The binder, a nanobody, covered a surface of loops and short stretches of strand on a cyclophilin-like domain-containing protein from Pseudoalteromonas. This patch offered hydrophobic and aromatic side chains, exposed backbone and several acidic residues.

Target sequence: MHISLTIGETALTGTLLDTPAARDFYAQLPLQVSLSDFAQAEKIADLPKELSLSEAAAGCAGEPGDIAYYAPWGNLAIFYRHTAYAIGLVKLGALTGDLSALLAADGDTMCIRAQ

Starting nanobody: QLQLVESGGGLVQPGGSLRLSCEASGSTFSLYVMAWYRQAPGKQRELVAWINDKGKTNYADSVKGRFTISRDNAKNTVYLQMNSLRPEDTAIYYCAADRRDSRLNVGHWGKGTPVTVSS

Predicted starting complex, target first:
Amino acid sequence: MHISLTIGETALTGTLLDTPAARDFYAQLPLQVSLSDFAQAEKIADLPKELSLSEAAAGCAGEPGDIAYYAPWGNLAIFYRHTAYAIGLVKLGALTGDLSALLAADGDTMCIRAQ
Amino acid sequence: QLQLVESGGGLVQPGGSLRLSCEASGSTFSLYVMAWYRQAPGKQRELVAWINDKGKTNYADSVKGRFTISRDNAKNTVYLQMNSLRPEDTAIYYCAADRRDSRLNVGHWGKGTPVTVSS
């Protein structure tokens, strides 16, 4: 599953895994979300609906480029640095291309669309 | 630093119940996501359940309807009530904690309490 992400005039693309959580996320598209920076490692946004955690991994560490869901708080997380293992962090997929546009987008509105 | 001590494990017959406790020492317990993991011999450690700081819970599919996670912030304690136990629930059970305000911190783990379900 492929997605597009736009922040102002910047366009990014990503690829989602074929998992229940990722399919639930894809089914909610299109979305408009407000990004904020978390822990100098990720851009986060609240999601309007919870994702299914069926078959989800116990948790994971964040890797630059990861698109993930932090289930304990119900937020989308897009990583631009390595982070330690987090309980309930579920990978959805990854960005393709250059992360630099993401880093410039603090506090910006992001539109996410199915491709 | 948060330190975690599990208790309540033991030997129980199939169909029986146990209640595990995990007592935390240190500050800010109420800010943590608390979890139970288990590891059977020769298997990878797996999530059993987590509970966030506001009481939202999640369970592994294999334990839904049989196990209940809960927390008592006044006692700095998280519990796992395990009902209708099966031999495949045999494992060492570990308490874990992760702080919601920083995902960059290494998680906290207890030393584990063994549970054996055997006839």

Every structure and binding outcome here was computed, and none was measured in an experiment. Residues are numbered sequentially along each chain, without an antibody numbering scheme.

At the start, binder V33, A35, W50 and D98 surrounded target I87, while binder V33, W50 and N52 met target P72. Binder K56 formed a salt bridge with target E50, and binder R100 lay against target W73. From the framework, Y37 and L47 touched target A58, with Y37 also hydrogen-bonded to target Y85.

## Trial 1: Phenylalanines in CDR1 and CDR3

The binder mutations V33F, R100F and R103F gave a large predicted loss, leaving the start as the running best. V33 had fitted against target P72 and I87, and R100 against target W73, whereas R103 had no steady partner. No reliable pose emerged. A ring may have crowded position 33, but that mutation was not tested alone.

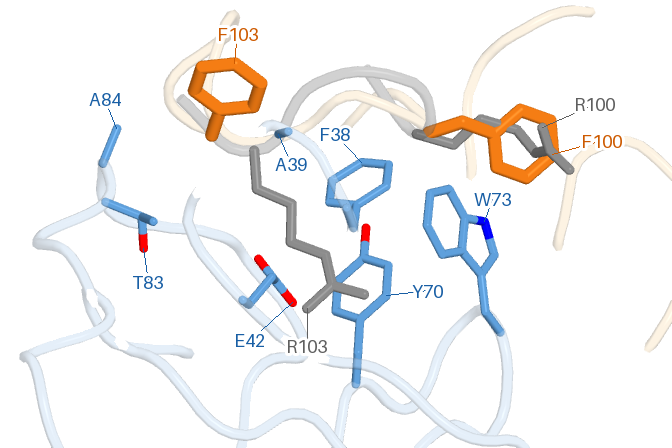
R100F and R103F near target F38, E42 and W73, with old side chains in gray, new ones in orange and target residues in blue. Dashes in these pictures mark polar contacts in a single prediction; the discussion ignores those that don't recur across predictions.

## Trial 2: Positions 33, 96 and 100

With V33W, A96L and R100Q, the nanobody was far less likely to bind, by the model, and the mutations were dropped. Larger side chains replaced V33 and A96, both near target I87, and glutamine replaced the arginine beside target W73. Crowding was again plausible, though the complex was too uncertain to show it.

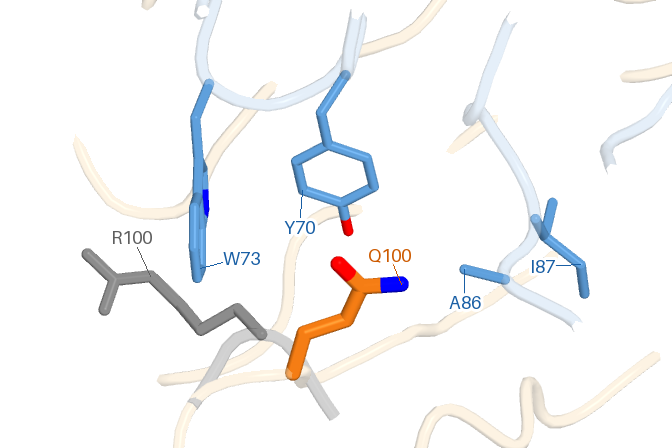
R100Q beside target Y70, W73, A86 and I87.

## Trial 3: Along CDR3

D98N, S102E and G107I produced a predicted gain and became part of the running best. N98 kept the aspartate's packing against target I87 and its hydrogen bond to that residue's backbone. Neither S102 nor G107 had held a steady contact, but E102 now rested on target F38, and I107 on target Y85 and I87. Covering more nonpolar surface probably helped, although this trial could not divide the credit.

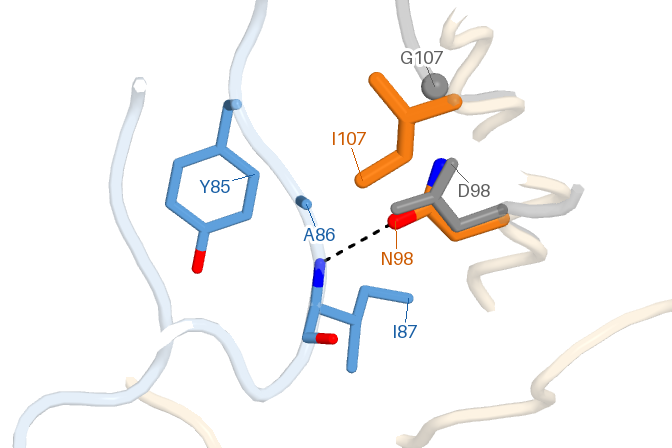
D98N and G107I with target Y85, A86 and I87.

## Trial 4: Phenylalanine at 98

N98F alone was far inferior by the score and was discarded. The ring reached target Y70, A86 and I87, but could not make the asparagine's hydrogen bond to the I87 backbone. Binder V33 and A35 also lost touch with target I87, suggesting that the extra bulk disturbed the fit around it.

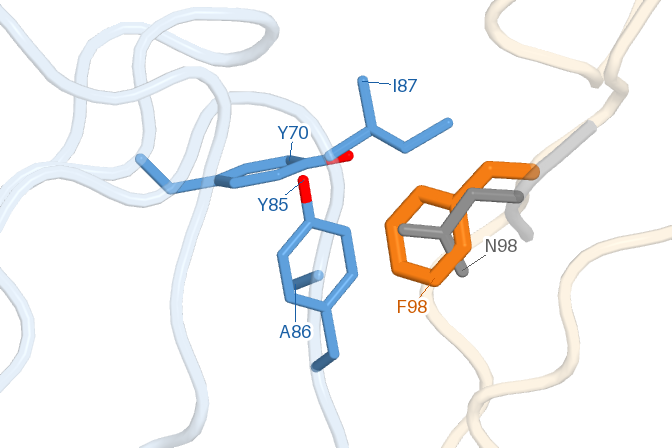
N98F among target Y70, Y85, A86 and I87.

## Trial 5: Serine at 107

I107S brought a predicted loss, so isoleucine stayed. It had lain across target Y85 and I87, whereas the small, polar serine only grazed Y85. A new hydrogen bond between binder D61 and target S54 did not make up the difference. Hydrophobic packing at 107 thus appeared to contribute in its own right.

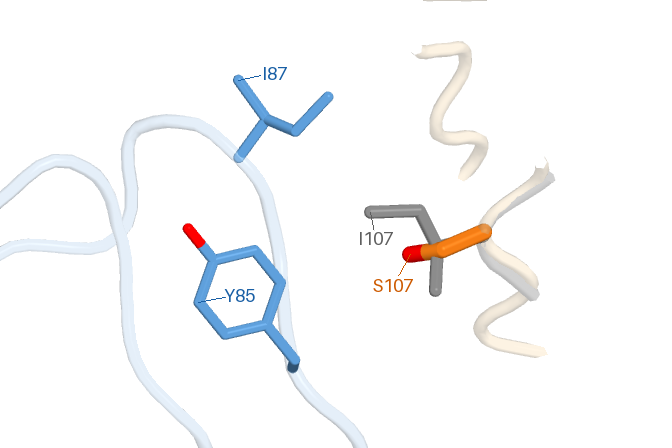
I107S next to target Y85 and I87.

## Trial 6: Tyrosine at 58

N58Y, in CDR2, left the score about level and was not adopted. Tyrosine kept the contact with target L53 and added a hydrogen bond to its backbone. Elsewhere, binder Y37 gained a hydrogen bond to the backbone of target A58, while binder N52 stopped packing against target P72. These changes may have offset each other.

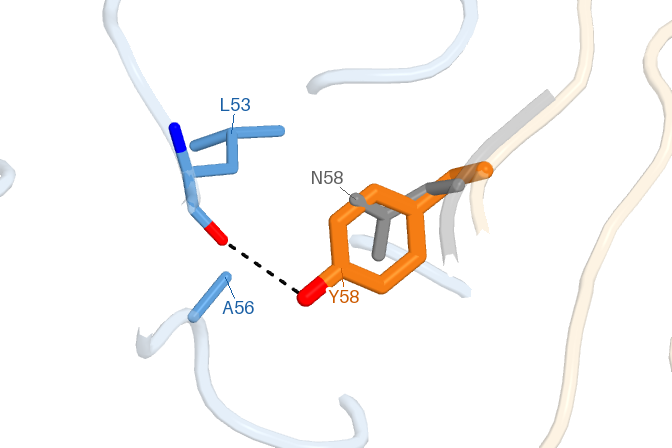
N58Y with target L53 and A56.

## Trial 7: Positions 56, 98 and 105

Combining K56V, N98F and N105V caused a large predicted loss, and none was kept. K56 had paired with target E50, and the original side chains at 56, 98 and 105 had hydrogen-bonded to the target backbone at A71, I87 and A84, respectively. Their nonpolar replacements could supply none of these bonds, and the model found no convincing pose. Since N98F was already very damaging alone, the cost of the others remained unknown.

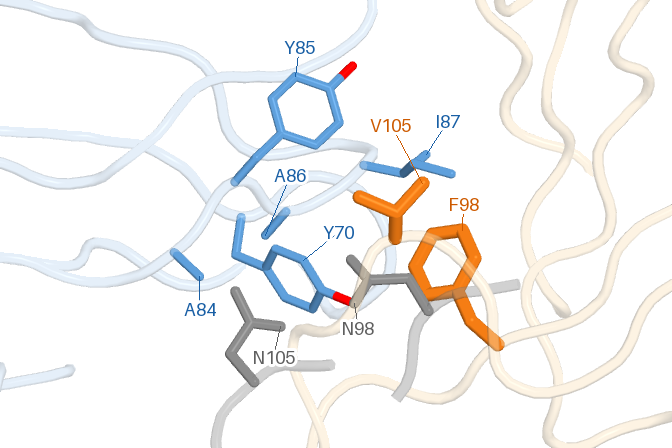
N98F and N105V near target Y70, A84 and I87.

## Trial 8: Positions 50, 58 and 101

The variant carrying W50Q, N58Y and D101V was far inferior to the running best by the score. W50 had spanned target A71, P72 and I87, but glutamine reached only P72. Y58 met target E50 and L53, and V101 lost the aspartate's faint contact with target F38 and A39.

The pose shifted, separating binder V33 and A35 from target I87, breaking the hydrogen bond from binder Y37 to target Y85, and bringing binder R103 near the like-charged target R81. With N58Y neutral alone, removal of the broad tryptophan ring seemed the likeliest cause, though D101V could not be excluded.

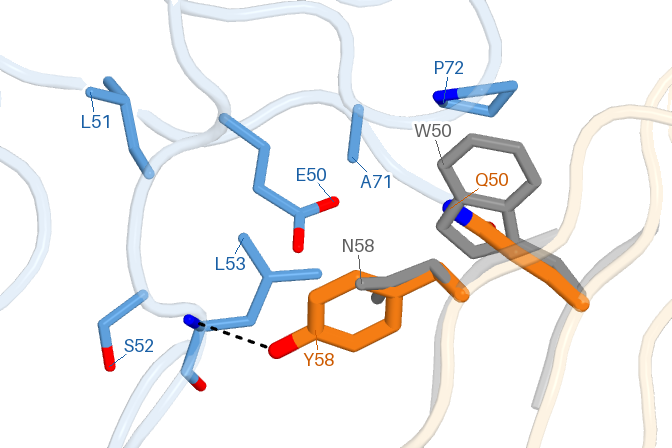
W50Q and N58Y near target E50, L53, A71 and P72, with the old binder laid onto the new pose.

## Trial 9: Glutamine at 58

After N58Q, the nanobody was about as likely to bind, by the model, and asparagine was retained. The longer amide still lay against target L53. As with tyrosine, binder Y37 gained a backbone hydrogen bond at target A58 and binder N52 lost its packing against target P72. Position 58 appeared tolerant.

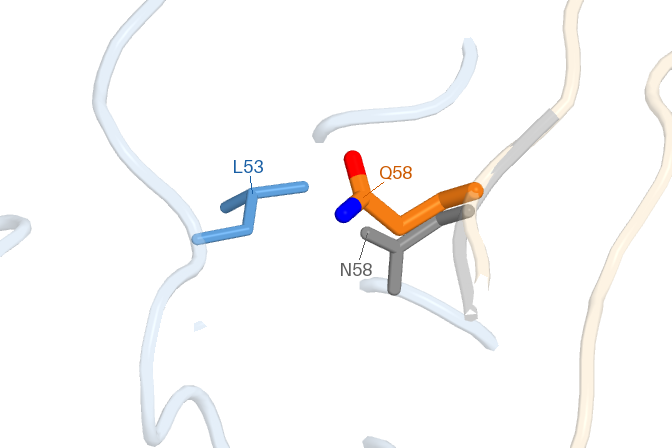
N58Q beside target L53.

## Trial 10: Charges in CDR3

N98D, D101T and R103D together made no appreciable predicted difference and were not carried forward. D98 preserved the packing and backbone hydrogen bond at target I87, T101 still only brushed target F38 and A39, and position 103 remained without a steady partner. Binder E102 gained a hydrogen bond to the backbone of target A39, while binder V33 lost contact with target I87. Either aspartate or asparagine seemed workable at 98.

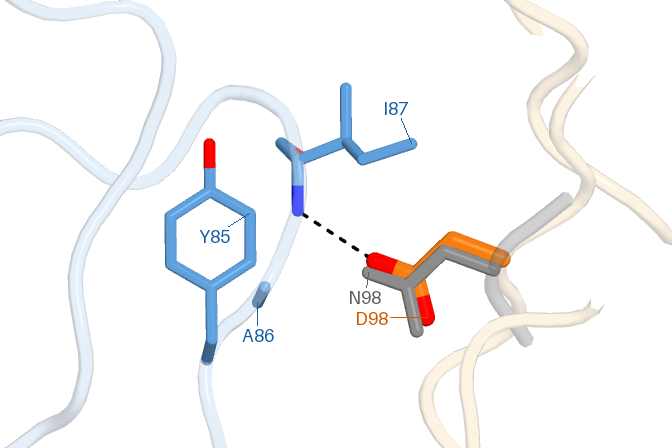
N98D with target Y85, A86 and I87.

## Trial 11: Positions 50, 100 and 105

W50N, R100P and N105L made binding far less likely, by the model. In the running best, which stayed unchanged, R100 lay against target F38, Y70 and W73 and formed a salt bridge with target E42. Proline offered neither that reach nor that charge. The other mutations removed the ring covering target P72 and the amide bonded to target A84. Without a dependable pose, these effects could not be separated.

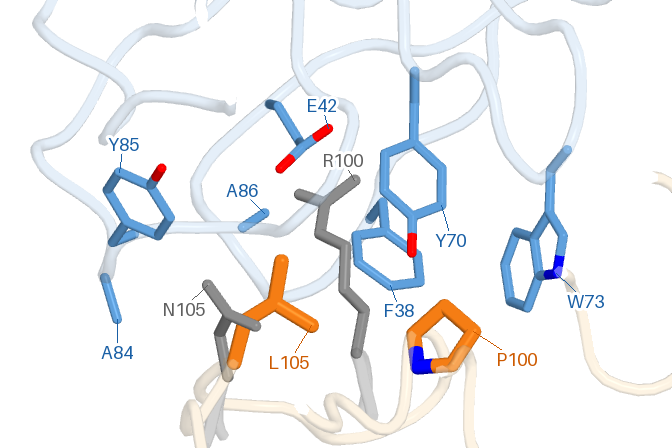
R100P and N105L near target F38, E42, W73 and A84.

## Trial 12: Positions 50, 97 and 100

W50H, A97I and R100M led to a large predicted loss and were set aside. Histidine offered a smaller ring to target A71, P72 and I87, isoleucine added bulk where alanine had just grazed I87, and methionine lacked the charge to pair with target E42. Any of these could have mattered, as the binder could not be placed with confidence.

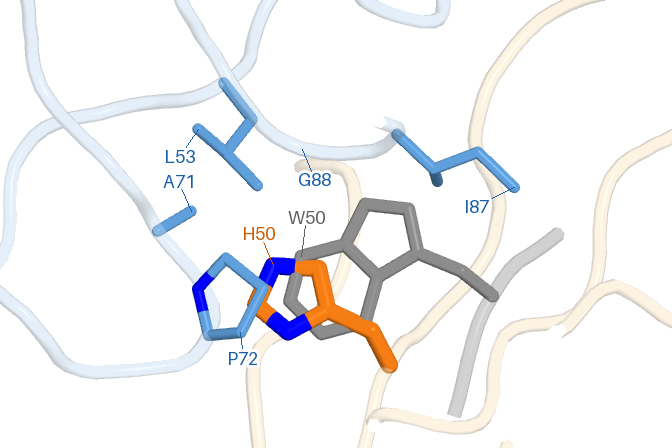
W50H among target L53, A71, P72 and I87.

## Trial 13: Positions 102, 105 and 107

E102Q, N105W and I107Y proved inferior by the score and were not kept. Q102 only skimmed target F38 and its neighbors, where glutamate had packed against the ring. W105 traded the backbone hydrogen bond at target A84 for contact with target E42, T83 and A86, while Y107 still covered target Y85 and I87. The added aromatic surface apparently failed to repay what was lost.

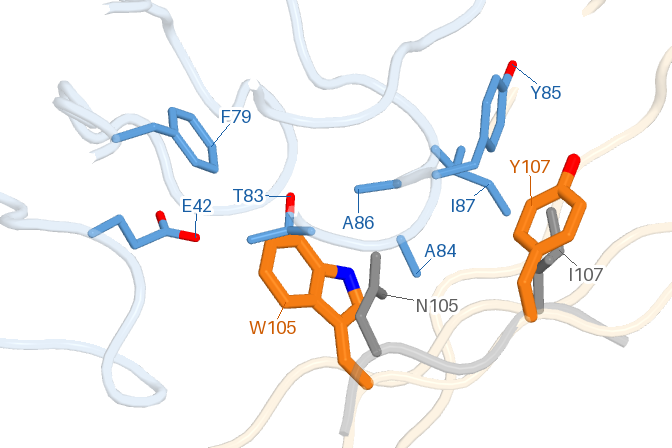
N105W and I107Y with target E42, T83, A84, Y85 and I87.

## Trial 14: Positions 33, 52 and 107

With V33S, N52L and I107L came a large predicted loss, and the running best stood. Serine put a polar group where valine had met target P72 and I87. Leucine at 52 could not hydrogen-bond to the backbone of target P72, and leucine at 107 altered the shape facing target Y85 and I87. No trustworthy pose was available to show which mattered most.

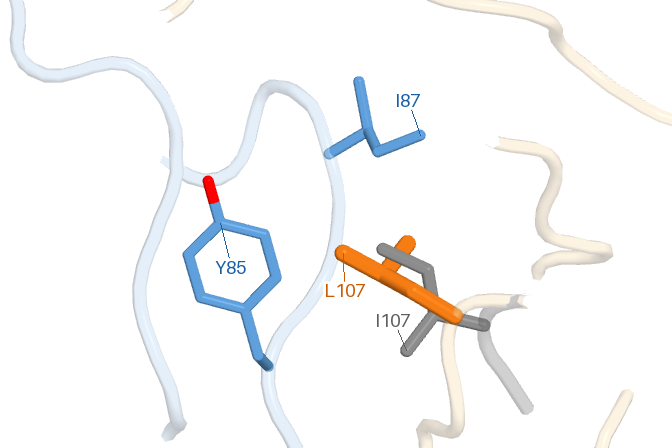
I107L near target Y85 and I87, with the variant laid onto the earlier design's pose.

## Trial 15: Positions 33, 50 and 102

V33N, W50Y and E102S left the nanobody far less likely to bind, by the model, and were rejected. The first two altered the hydrophobic cover over target P72 and I87, and the third shortened the side chain on target F38. Poorer packing was a reasonable inference, but the predicted complex was too uncertain to confirm it.

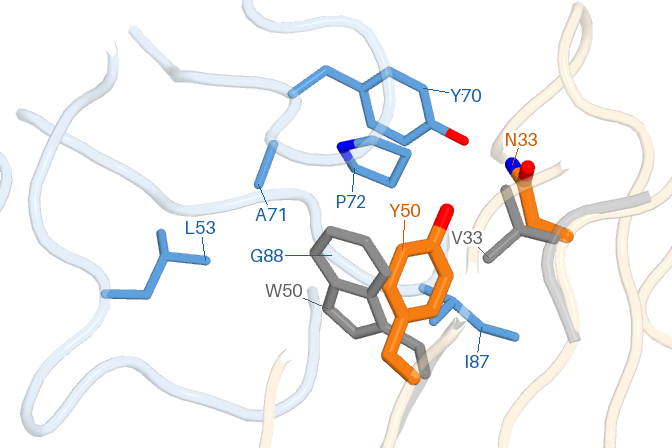
W50Y and V33N near target A71, P72 and I87, with the variant laid onto the earlier design's pose.

## Trial 16: Valine at 98

The single mutation N98V was far inferior by the score, so asparagine remained. Valine is close to it in size, but is branched near the main chain and has no side-chain group to bond with the backbone of target I87. No credible pose formed. Alongside the phenylalanine and aspartate results, this suggested a need for a short polar side chain.

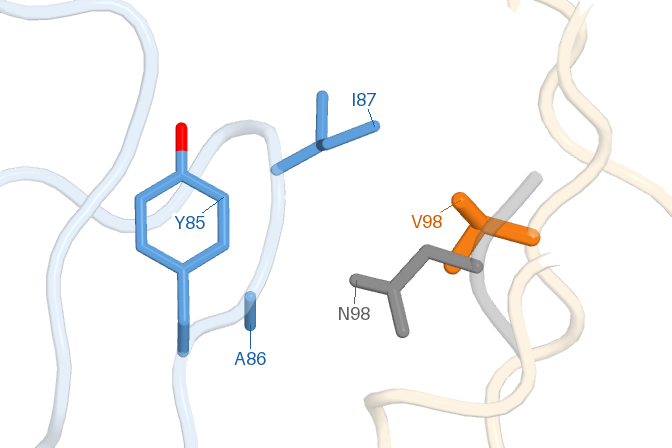
N98V beside target Y85, A86 and I87.

## Trial 17: Serine at 101

D101S, in CDR3, was superior by the score and was kept. Like aspartate, serine made only glancing contact with target F38 and A39, but neighboring binder E102 gained a hydrogen bond to the A39 backbone. That bond had also appeared in trial 10 without a net gain, so the contacts did not fully explain the result. A smaller, uncharged residue may have let the loop settle near this acidic surface.

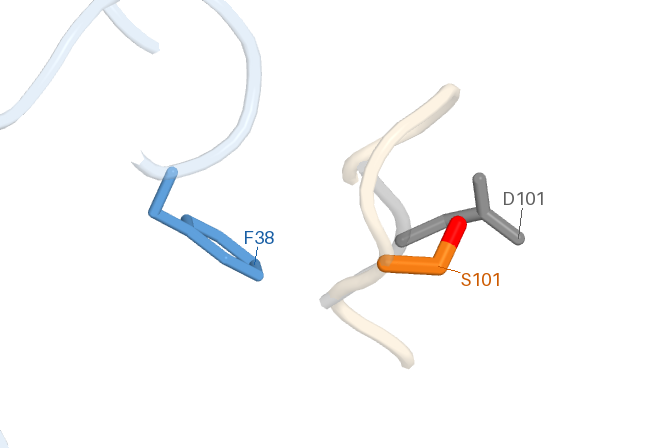
D101S next to target F38.

## The final design and what the target favored

The design from trial 17 was the best overall. It carried D98N, D101S, S102E and G107I, had a confidently predicted interface, and was far more likely to bind than the start, by the model.

Final nanobody: QLQLVESGGGLVQPGGSLRLSCEASGSTFSLYVMAWYRQAPGKQRELVAWINDKGKTNYADSVKGRFTISRDNAKNTVYLQMNSLRPEDTAIYYCAANRRSERLNVIHWGKGTPVTVSS

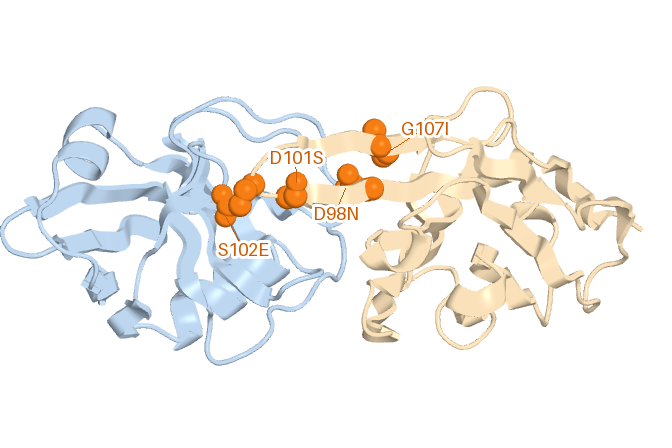
The whole final complex, with the target in pale blue, the binder in pale orange and the side chains that differ from the start as orange spheres.

The predictions favored a close hydrophobic fit around target P72 and I87, built from compact binder V33 and A35, the broad ring of W50, and I107 reaching across to target Y85. Single mutations gave the firmest lessons: a short side chain at 98 able to hydrogen-bond to the target backbone, isoleucine over serine at 107, and serine over aspartate at 101. Position 58 accepted asparagine, glutamine or tyrosine.

Around that core, the favored design paired binder K56 and R100 with target E50 and E42. Binder N52, E102 and N105 bonded to the target backbone, and framework Y37, L47 and D61 extended the interface.

The predictions argued against nonpolar residues at 98. They also disfavored variants that made 33 bulky or polar, replaced W50 or R100, or removed the polar groups at 52, 56 or 105, although those mutations were only tried in combination and their individual costs remained uncertain.